Side-chain changes in a minibinder against signal transduction protein TRAP

This site on the bacterial signal transduction protein TRAP mixes aromatic rings with hydroxyl groups and charges of both signs, spread across strands, loops and a helix. A binder must cover the nonpolar surface while compensating any polar groups it removes from water.

Target sequence: MKKLYTSYGTYGFLHQIKINNPTHQLFQFSASDTSVIFEETDGETVLKSPSIYEVIKEIGEFSEHHFYCAIFIPSTEDHAYQLEKKLISVDDNFRNFGGFKSYRLLRPAKGTTYKIYFGFADRHAYEDFKQSDAFNDHFSKDALSHYFGSSGQHSSYFERYLYPIKE

Starting binder, 66 residues: MTMRELLRAFLRSLESPEFQQAFFSEQEELVEQFLSSKDEGDEQKFRSILEELEKRLAAFRVRWNQ

Structure prediction before any mutation:
């Protein structure tokens, strides 16, 4: 089973990991005042202390030149199976939306907070997609709210934007 | 102090890149919500999460030094 590994750090530290491991598929992005790195592999990761996800569904390939939105979906043991079934069953037609590049549905190795990556040509293309019926019917907070865990002060459906590092 | 200044101070308080990676991995969801609250401009949420992260960081630092 292919897994996705993620880690935060400074630009320079994470960049050095990429340089030192040229045979590994490592992708680095800008995230607010920090940097993030991904490794997608069915082998051993080179990342130290990564967050770990199983890749349940995928469309397209990662690229450091694309914009990514990470959606975090907190669920529960009782709802996780149904959440997965619902998201797996979504028709792949959303891949035809303008600027779409890639998709990942990710099951956490620990806990029940699922993650989705949407890769788009840029942020504006993703923001346009968020206005679509495809997004609102299947991926929005409202569409998935039945599967959420108890709302705590710090546990809710949210998004993170990841930008190409340039150049 | 602005949220940006608070974030920078928090990041500088992390002992090393290795320490930062381990702490952020252990606290992934809370760190992600912290950064998201800054992106959204939600200062009340940002400061609330920062307080919680600082408590967890203090505990983590003790374990790290064992």
């Amino acid at each position: 089973m292919k897994k996705l590994y993620t880690s935060y750090g400074t630009y320079g530290f994470l960049h050095q990991i990429k340089i030192n491991n040229p045979t590994h598929q490592l992708f680095q992005f800008s995230a607010s005042d920090t940097s993030v790195i991904f490794e997608e592999t069915d082998g051993e990761t080179v990342l130290k202390s990564p967050s770990i996800y199983e890749v349940i569904k995928e469309i397209g390939e990662f690229s450091e030149h694309h914009f990514y939105c990470a959606i975090f979906i907190p669920s529960t043991e009782d709802h996780a199976y149904q959440l997965e079934k619902k998201l797996i069953s979504v028709d792949d037609n959303f891949r035809n939306f303008g600027g779409f590049k890639s998709y990942r549905l990710l099951r956490p190795a620990k806990g029940t907070t699922y993650k989705i990556y949407f890769g788009f040509a840029d942020r504006h293309a993703y923001e346009d997609f968020k206005q679509s019926d495809a997004f609102n019917d299947h991926f929005s907070k409202d569409a998935l709210s039945h599967y959420f865990g108890s709302s705590g002060q710090h546990s809710s459906y949210f998004e993170r934007y990841l930008y190409p590092i340039k150049e | 102090m602005t949220m940006r200044e608070l974030l920078r101070a928090f990041l500088r308080s992390l002992e090393s890149p290795e320490f930062q990676q381990a702490f952020f991995s252990e606290q992934e969801e809370l760190v992600e919500q912290f950064l998201s609250s800054k992106d959204e401009g939600d200062e009340q949420k940002f400061r609330s999460i920062l307080e919680e992260l600082e408590k967890r960081l203090a505990a983590f630092r003790v374990r790290w030094n064992q």

None of these binders has been made or assayed, and all structures and outcomes are computed. Each candidate is built from, and compared with, the best design so far, called the incumbent.

The first candidate, p.Ile49Phe, replaces a side chain of binder helix 3 that rests against target His154. The predicted effect is strongly negative. No reliable complex emerges, so crowding by the larger ring is only a conjecture.

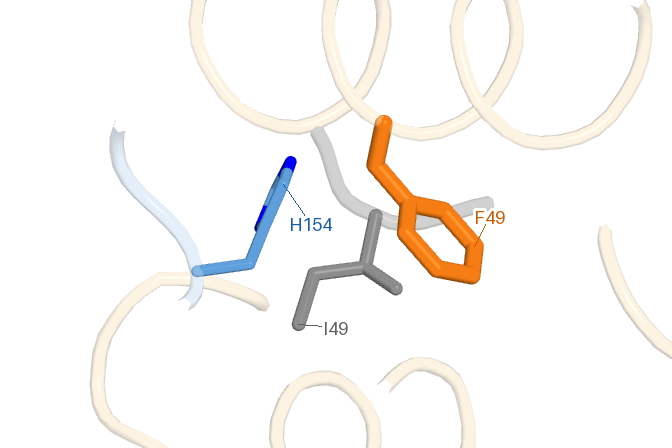
The p.Ile49Phe change beside target His154, with the old side chain gray, the new one orange and the target blue. In every panel, a dashed line is a polar contact in that particular model; the text follows the consensus of the predictions, so the two can differ.

In helix 2, p.Ser25Ala removes a hydroxyl that hydrogen-bonds to the backbone of target Ser49 and Pro50. This is a better predicted binder and becomes the incumbent. Alanine only grazes that segment, and binder Gln21 loses its bond to target Ser7. The contacts do not explain the gain; alanine's preference for helices may.

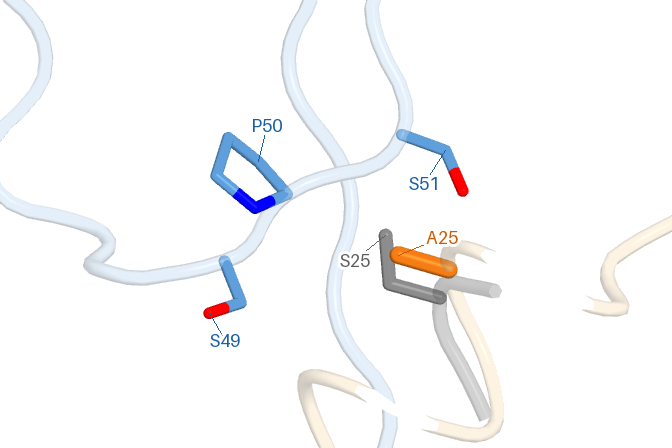
The p.Ser25Ala change with target Ser49, Pro50 and Ser51.

In p.Glu32Trp/p.Ser48Asn, the outgoing glutamate hydrogen-bonds to target Tyr8, contacts Phe72 and Phe158, and pairs with Arg160; the serine skims target Gln153 and His154. The pair is predicted to be very harmful. Tryptophan keeps the hydrogen bond and aromatic neighbours and reaches target Leu162, while asparagine makes no lasting contact. The added packing probably cannot replace the salt bridge.

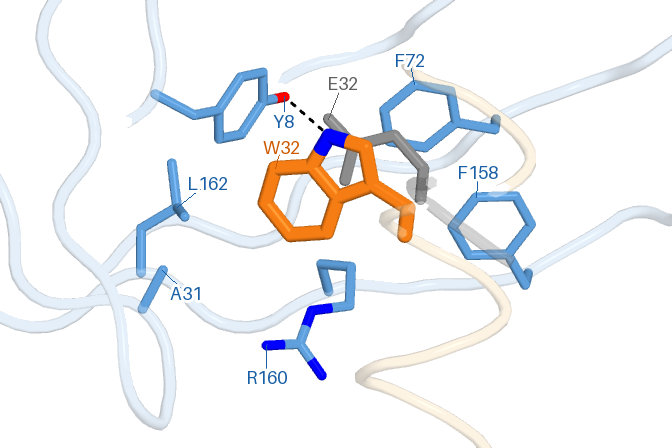
The p.Glu32Trp change among target Tyr8, Phe72, Phe158, Arg160 and Leu162.

Candidate p.Gln20Tyr/p.Ser36Tyr replaces a glutamine that brushes target Tyr8, Gly9 and Thr34, and a serine that touches target Phe158 and bonds to the Glu159 backbone. The predicted effect is strongly positive, and both changes are kept. Binder Tyr20 lies against target Tyr8 and Gly9, and binder Tyr36 against target Phe158 and Glu159. The rings plausibly bury more surface, though neither can be credited alone.

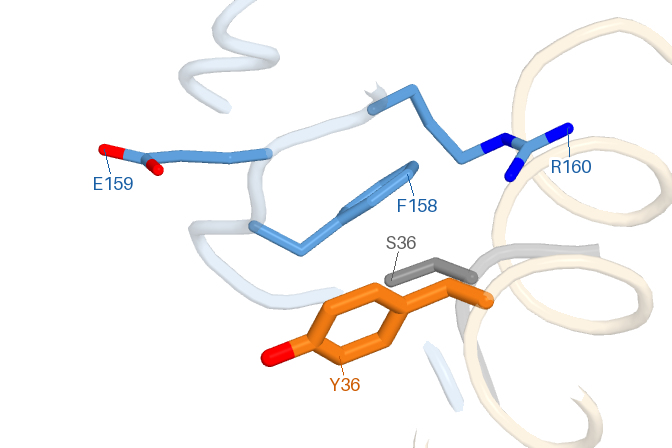
The p.Ser36Tyr change with target Phe158, Glu159 and Arg160.

Next comes p.Phe24His/p.Gln33Ala/p.Leu35Phe. The original phenylalanine contacts target Tyr8, the glutamine bonds to target His154 and Ser156, and the leucine meets target Thr34 and Arg160. The set is predicted to be helpful and joins the incumbent. Histidine stays on Tyr8, alanine gives up the hydrogen bonds but still touches target Phe158, and the new phenylalanine extends to target Asp33. Binder Tyr20 and Gln21 gain bonds to target Thr34 and Ser7, so the benefit may be partly indirect.

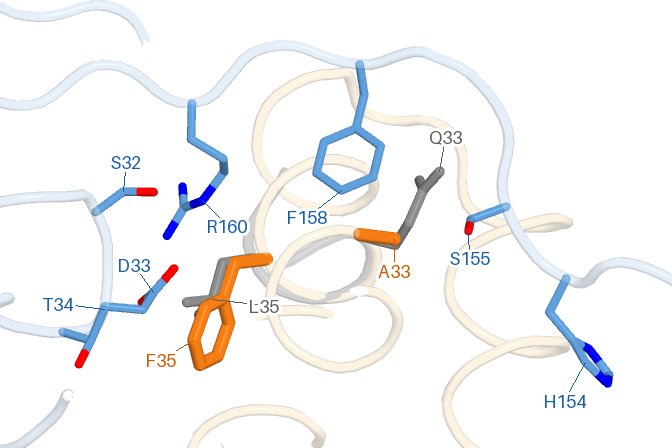
The p.Gln33Ala/p.Leu35Phe changes with target Asp33, Thr34, His154, Phe158 and Arg160.

Candidate p.Phe35Asn/p.Ile49Leu exchanges that ring over target Asp33, Thr34 and Arg160, along with an isoleucine now only grazing target His154. It is a far poorer predicted binder. Leucine contacts His154, but asparagine scarcely reaches Arg160, and binder Tyr20 loses its hydrogen bond. Uncovering the patch beneath the ring is the likely cost.

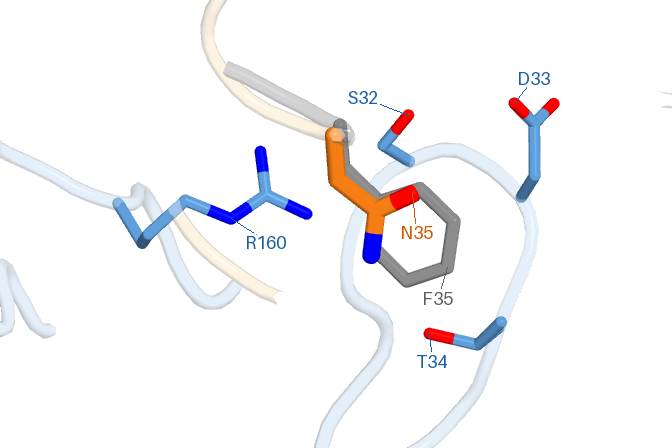
The p.Phe35Asn change near target Ser32, Asp33, Thr34 and Arg160.

In p.Glu29Tyr/p.Leu30His/p.Glu52Thr, binder Glu29 starts out bonded to target Thr113 and Ser155, and the other two residues lean on target His154. The predicted effect is neutral, and the incumbent stays. Tyrosine adds contacts with target Phe72, Phe158 and the Ser156 backbone, while the others largely withdraw from His154. Gains and losses may cancel, or both may be small.

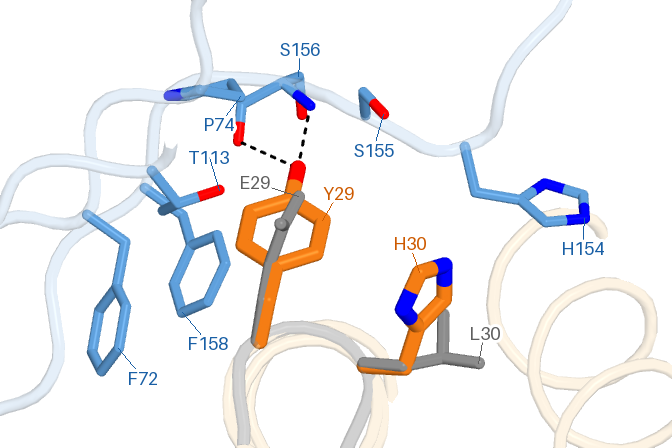
The p.Glu29Tyr/p.Leu30His changes with target Phe72, Thr113, His154, Ser155 and Phe158.

On its own, p.Leu30Val shortens the leucine touching target His154. It is predicted to be harmless but offers no gain and is not kept. Valine has no stable target partner, suggesting that this contact is dispensable.

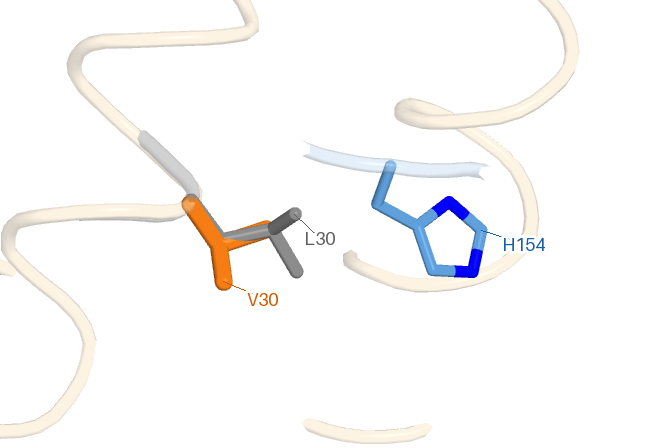
The p.Leu30Val change and target His154.

With p.His24Met, a flexible chain replaces the ring against target Tyr8. The predicted effect is negative. Methionine still meets Tyr8, but binder Glu18 and Gln21 lose packing against target Phe13 and Ser7. Histidine may seat this stretch of helix better.

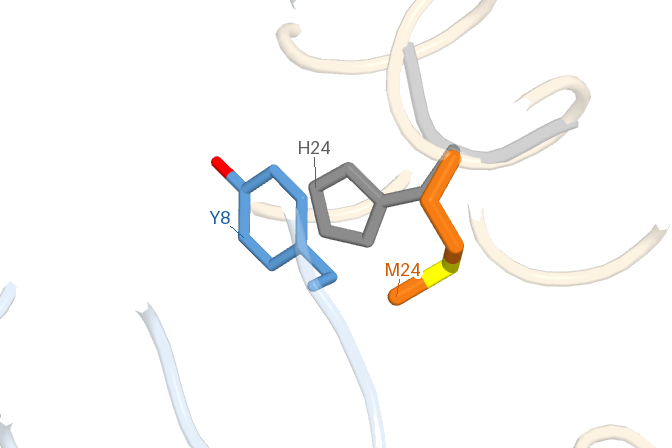
The p.His24Met change beside target Tyr8.

Candidate p.Gln21Phe/p.Arg56His alters a glutamine that bonds to target Ser7 and contacts Phe13, and an arginine at the fringe of target His154. It is predicted to be very harmful. Phenylalanine adds target Tyr8, Leu14 and Ile17 as neighbours, and histidine holds no contact. The lost hydrogen bond or the ring's bulk may outweigh the wider packing.

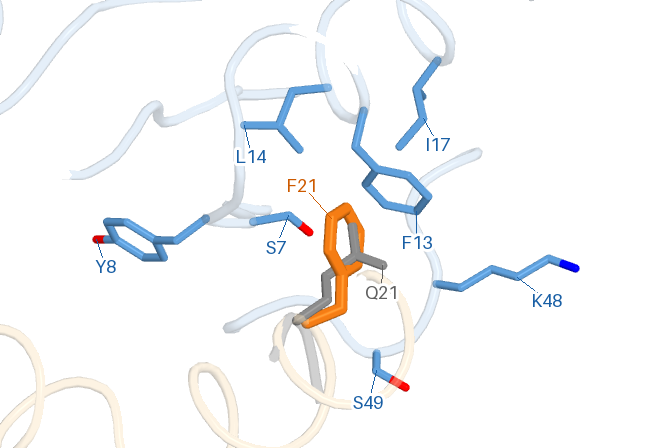
The p.Gln21Phe change among target Ser7, Tyr8, Phe13, Leu14 and Ile17.

In p.Leu7Ile/p.Glu28Lys/p.Glu52Asp, binder Leu7 and Glu52 initially touch target Asp33 and His154, respectively, while binder Glu28 bonds to target Tyr8, Ser51 and Tyr53 and pairs with Lys115. The result is a much poorer predicted binder, with no trustworthy placement. Charge reversal beside Lys115 is the chief suspect, although it is not isolated.

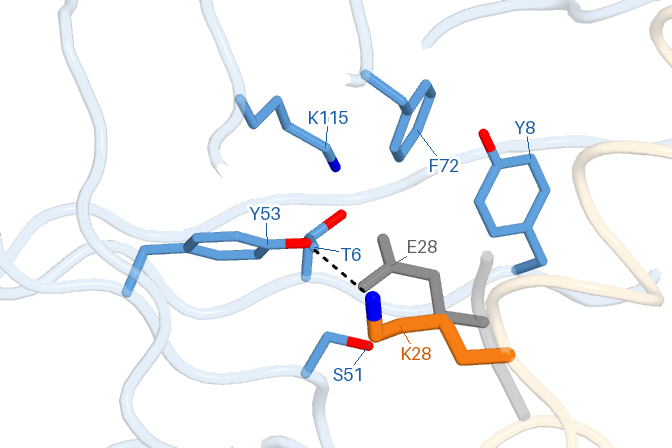
The p.Glu28Lys change with target Tyr8, Ser51, Tyr53 and Lys115.

Three glutamates give way in p.Glu18Leu/p.Glu32Leu/p.Glu52Thr: the first touches target Phe13, the second pairs with target Arg160, and the third meets target His154. The predicted effect is strongly negative, and the binding arrangement is uncertain. As with tryptophan at position 32, losing the salt bridge is a plausible cause.

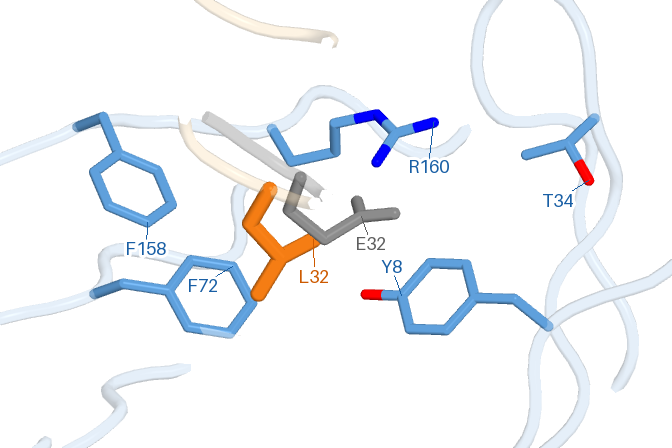
The p.Glu32Leu change among target Tyr8, Phe72, Phe158 and Arg160.

Candidate p.Ala22Val/p.Glu29Asp enlarges an alanine skimming target Ser49 and shortens the glutamate bonded to target Thr113 and Ser155. Predicted binding is essentially unchanged, and neither change is kept. Valine settles against Ser49 and aspartate retains only Thr113, hinting that the Ser155 bond is not essential.

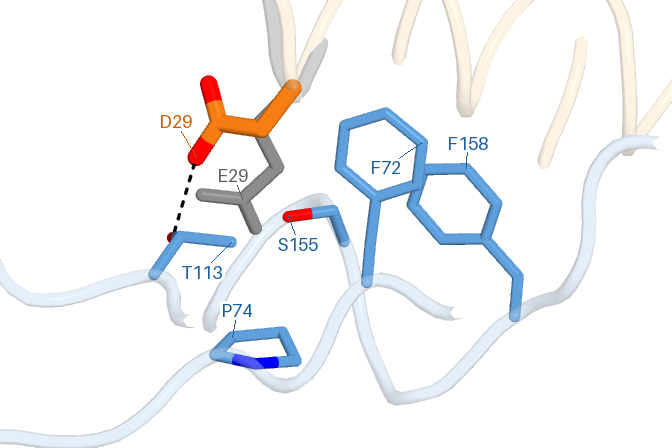
The p.Glu29Asp change with target Pro74, Thr113 and Ser155.

In p.Met1Arg/p.Glu29Val/p.Ala33Gln, the same glutamate changes along with a methionine lacking stable target contact and the alanine on target Phe158. The combination is predicted to be harmless, without displacing the incumbent. Arginine stays free, valine contacts target Phe72, Thr113 and Phe158, and glutamine regains bonds to target His154 and Ser156. These contacts may offset the glutamate's lost bonds.

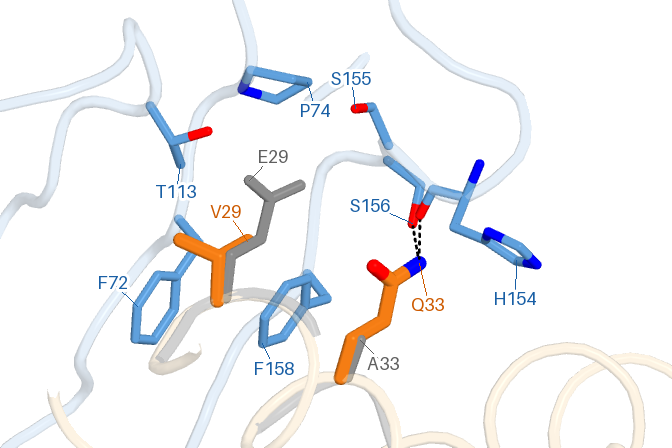
The p.Glu29Val/p.Ala33Gln changes with target Phe72, Thr113, His154, Ser156 and Phe158.

The single change p.Ile49Val trims a side chain in marginal contact with target His154. Its predicted effect is neutral, so isoleucine remains. Valine is equally marginal, and the position seems to accept shrinkage more readily than an aromatic ring.

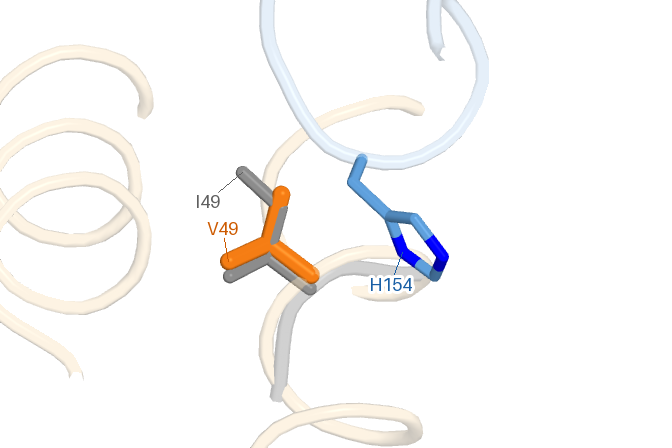
The p.Ile49Val change near target His154.

Candidate p.His24Phe/p.Phe35Leu/p.Lys45Glu restores two starting residues in place of the rings on target Tyr8 and on target Asp33, Thr34 and Arg160, and replaces a lysine brushing target His154 and Ser156. It is a far poorer predicted binder. Glutamate bonds to His154 and phenylalanine keeps Tyr8, but leucine misses Asp33 and Thr34, and binder Tyr20 loses its hydrogen bond. The reversions probably contribute, though the charge reversal could too.

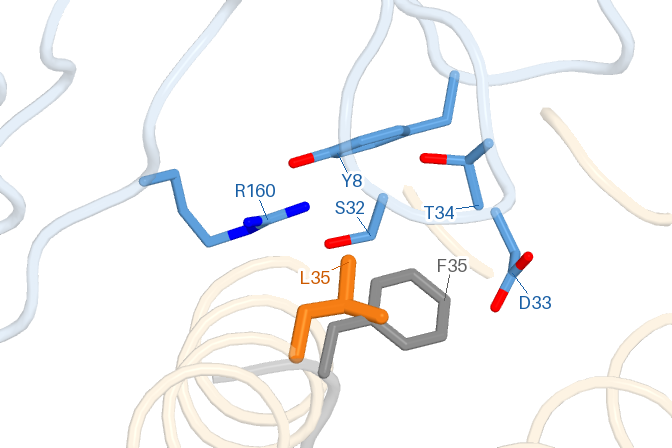
The p.Phe35Leu change with target Tyr8, Asp33, Thr34 and Arg160.

In p.Pro17Ile/p.His24Leu/p.Asp39Lys, the proline contacts target Phe13, the histidine meets target Tyr8, and the aspartate bonds to target Ser32 and pairs with Arg160, close to the like-charged Asp33. The set is predicted to be very harmful, and no dependable complex results. Lysine may repel Arg160, but the other changes could also unseat the helix.

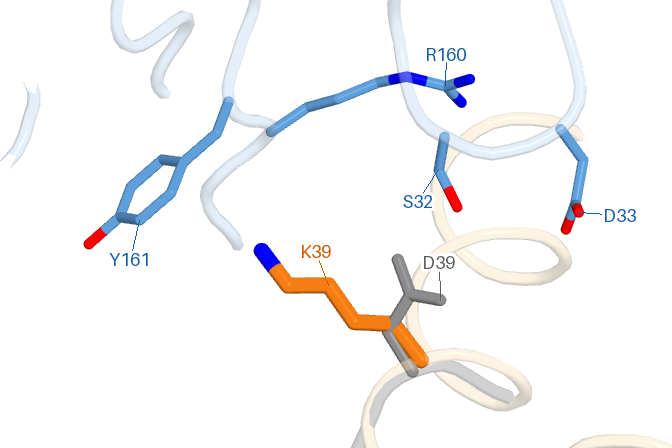
The p.Asp39Lys change near target Ser32, Asp33, Arg160 and Tyr161.

The best design overall carries p.Gln20Tyr/p.Phe24His/p.Ser25Ala/p.Gln33Ala/p.Leu35Phe/p.Ser36Tyr. It is a far better predicted binder than the start, with a confidently modelled interface.

Final sequence: MTMRELLRAFLRSLESPEFYQAFHAEQEELVEAFFYSKDEGDEQKFRSILEELEKRLAAFRVRWNQ

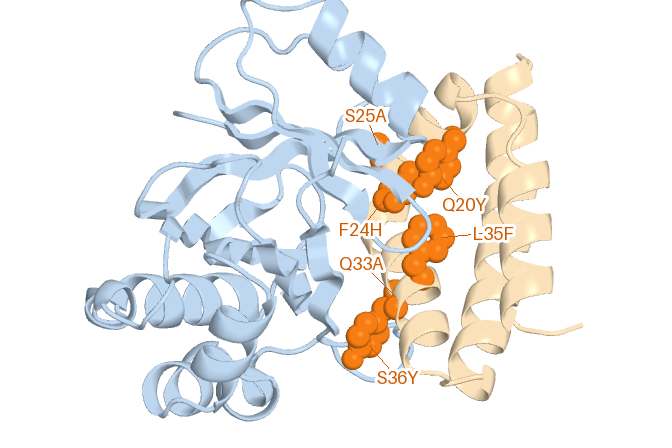
The final complex, with the target pale blue, the binder pale orange and side chains that differ from the start as orange spheres.

The predictions favor an interface carried by binder helix 2, with acids at 28, 32 and 39 facing target Lys115 and Arg160, and glutamine at 21 bonding to target Ser7. Around these they favor rings: tyrosine at 20 and histidine at 24 against target Tyr8, phenylalanine at 35 over target Asp33, Thr34 and Arg160, and tyrosine at 36 on target Phe158. Alanine suits position 25. Of these preferences, only those at 24 and 25 rest on isolated changes.

Binder positions 29, 30 and 33 appear tolerant. The predictions argue against removing or reversing the salt-bridging acids, shrinking residue 35, or placing phenylalanine at 21 or 49. Where a side chain already meets a polar partner, as at 21 and 32, they favor keeping it over adding bulk.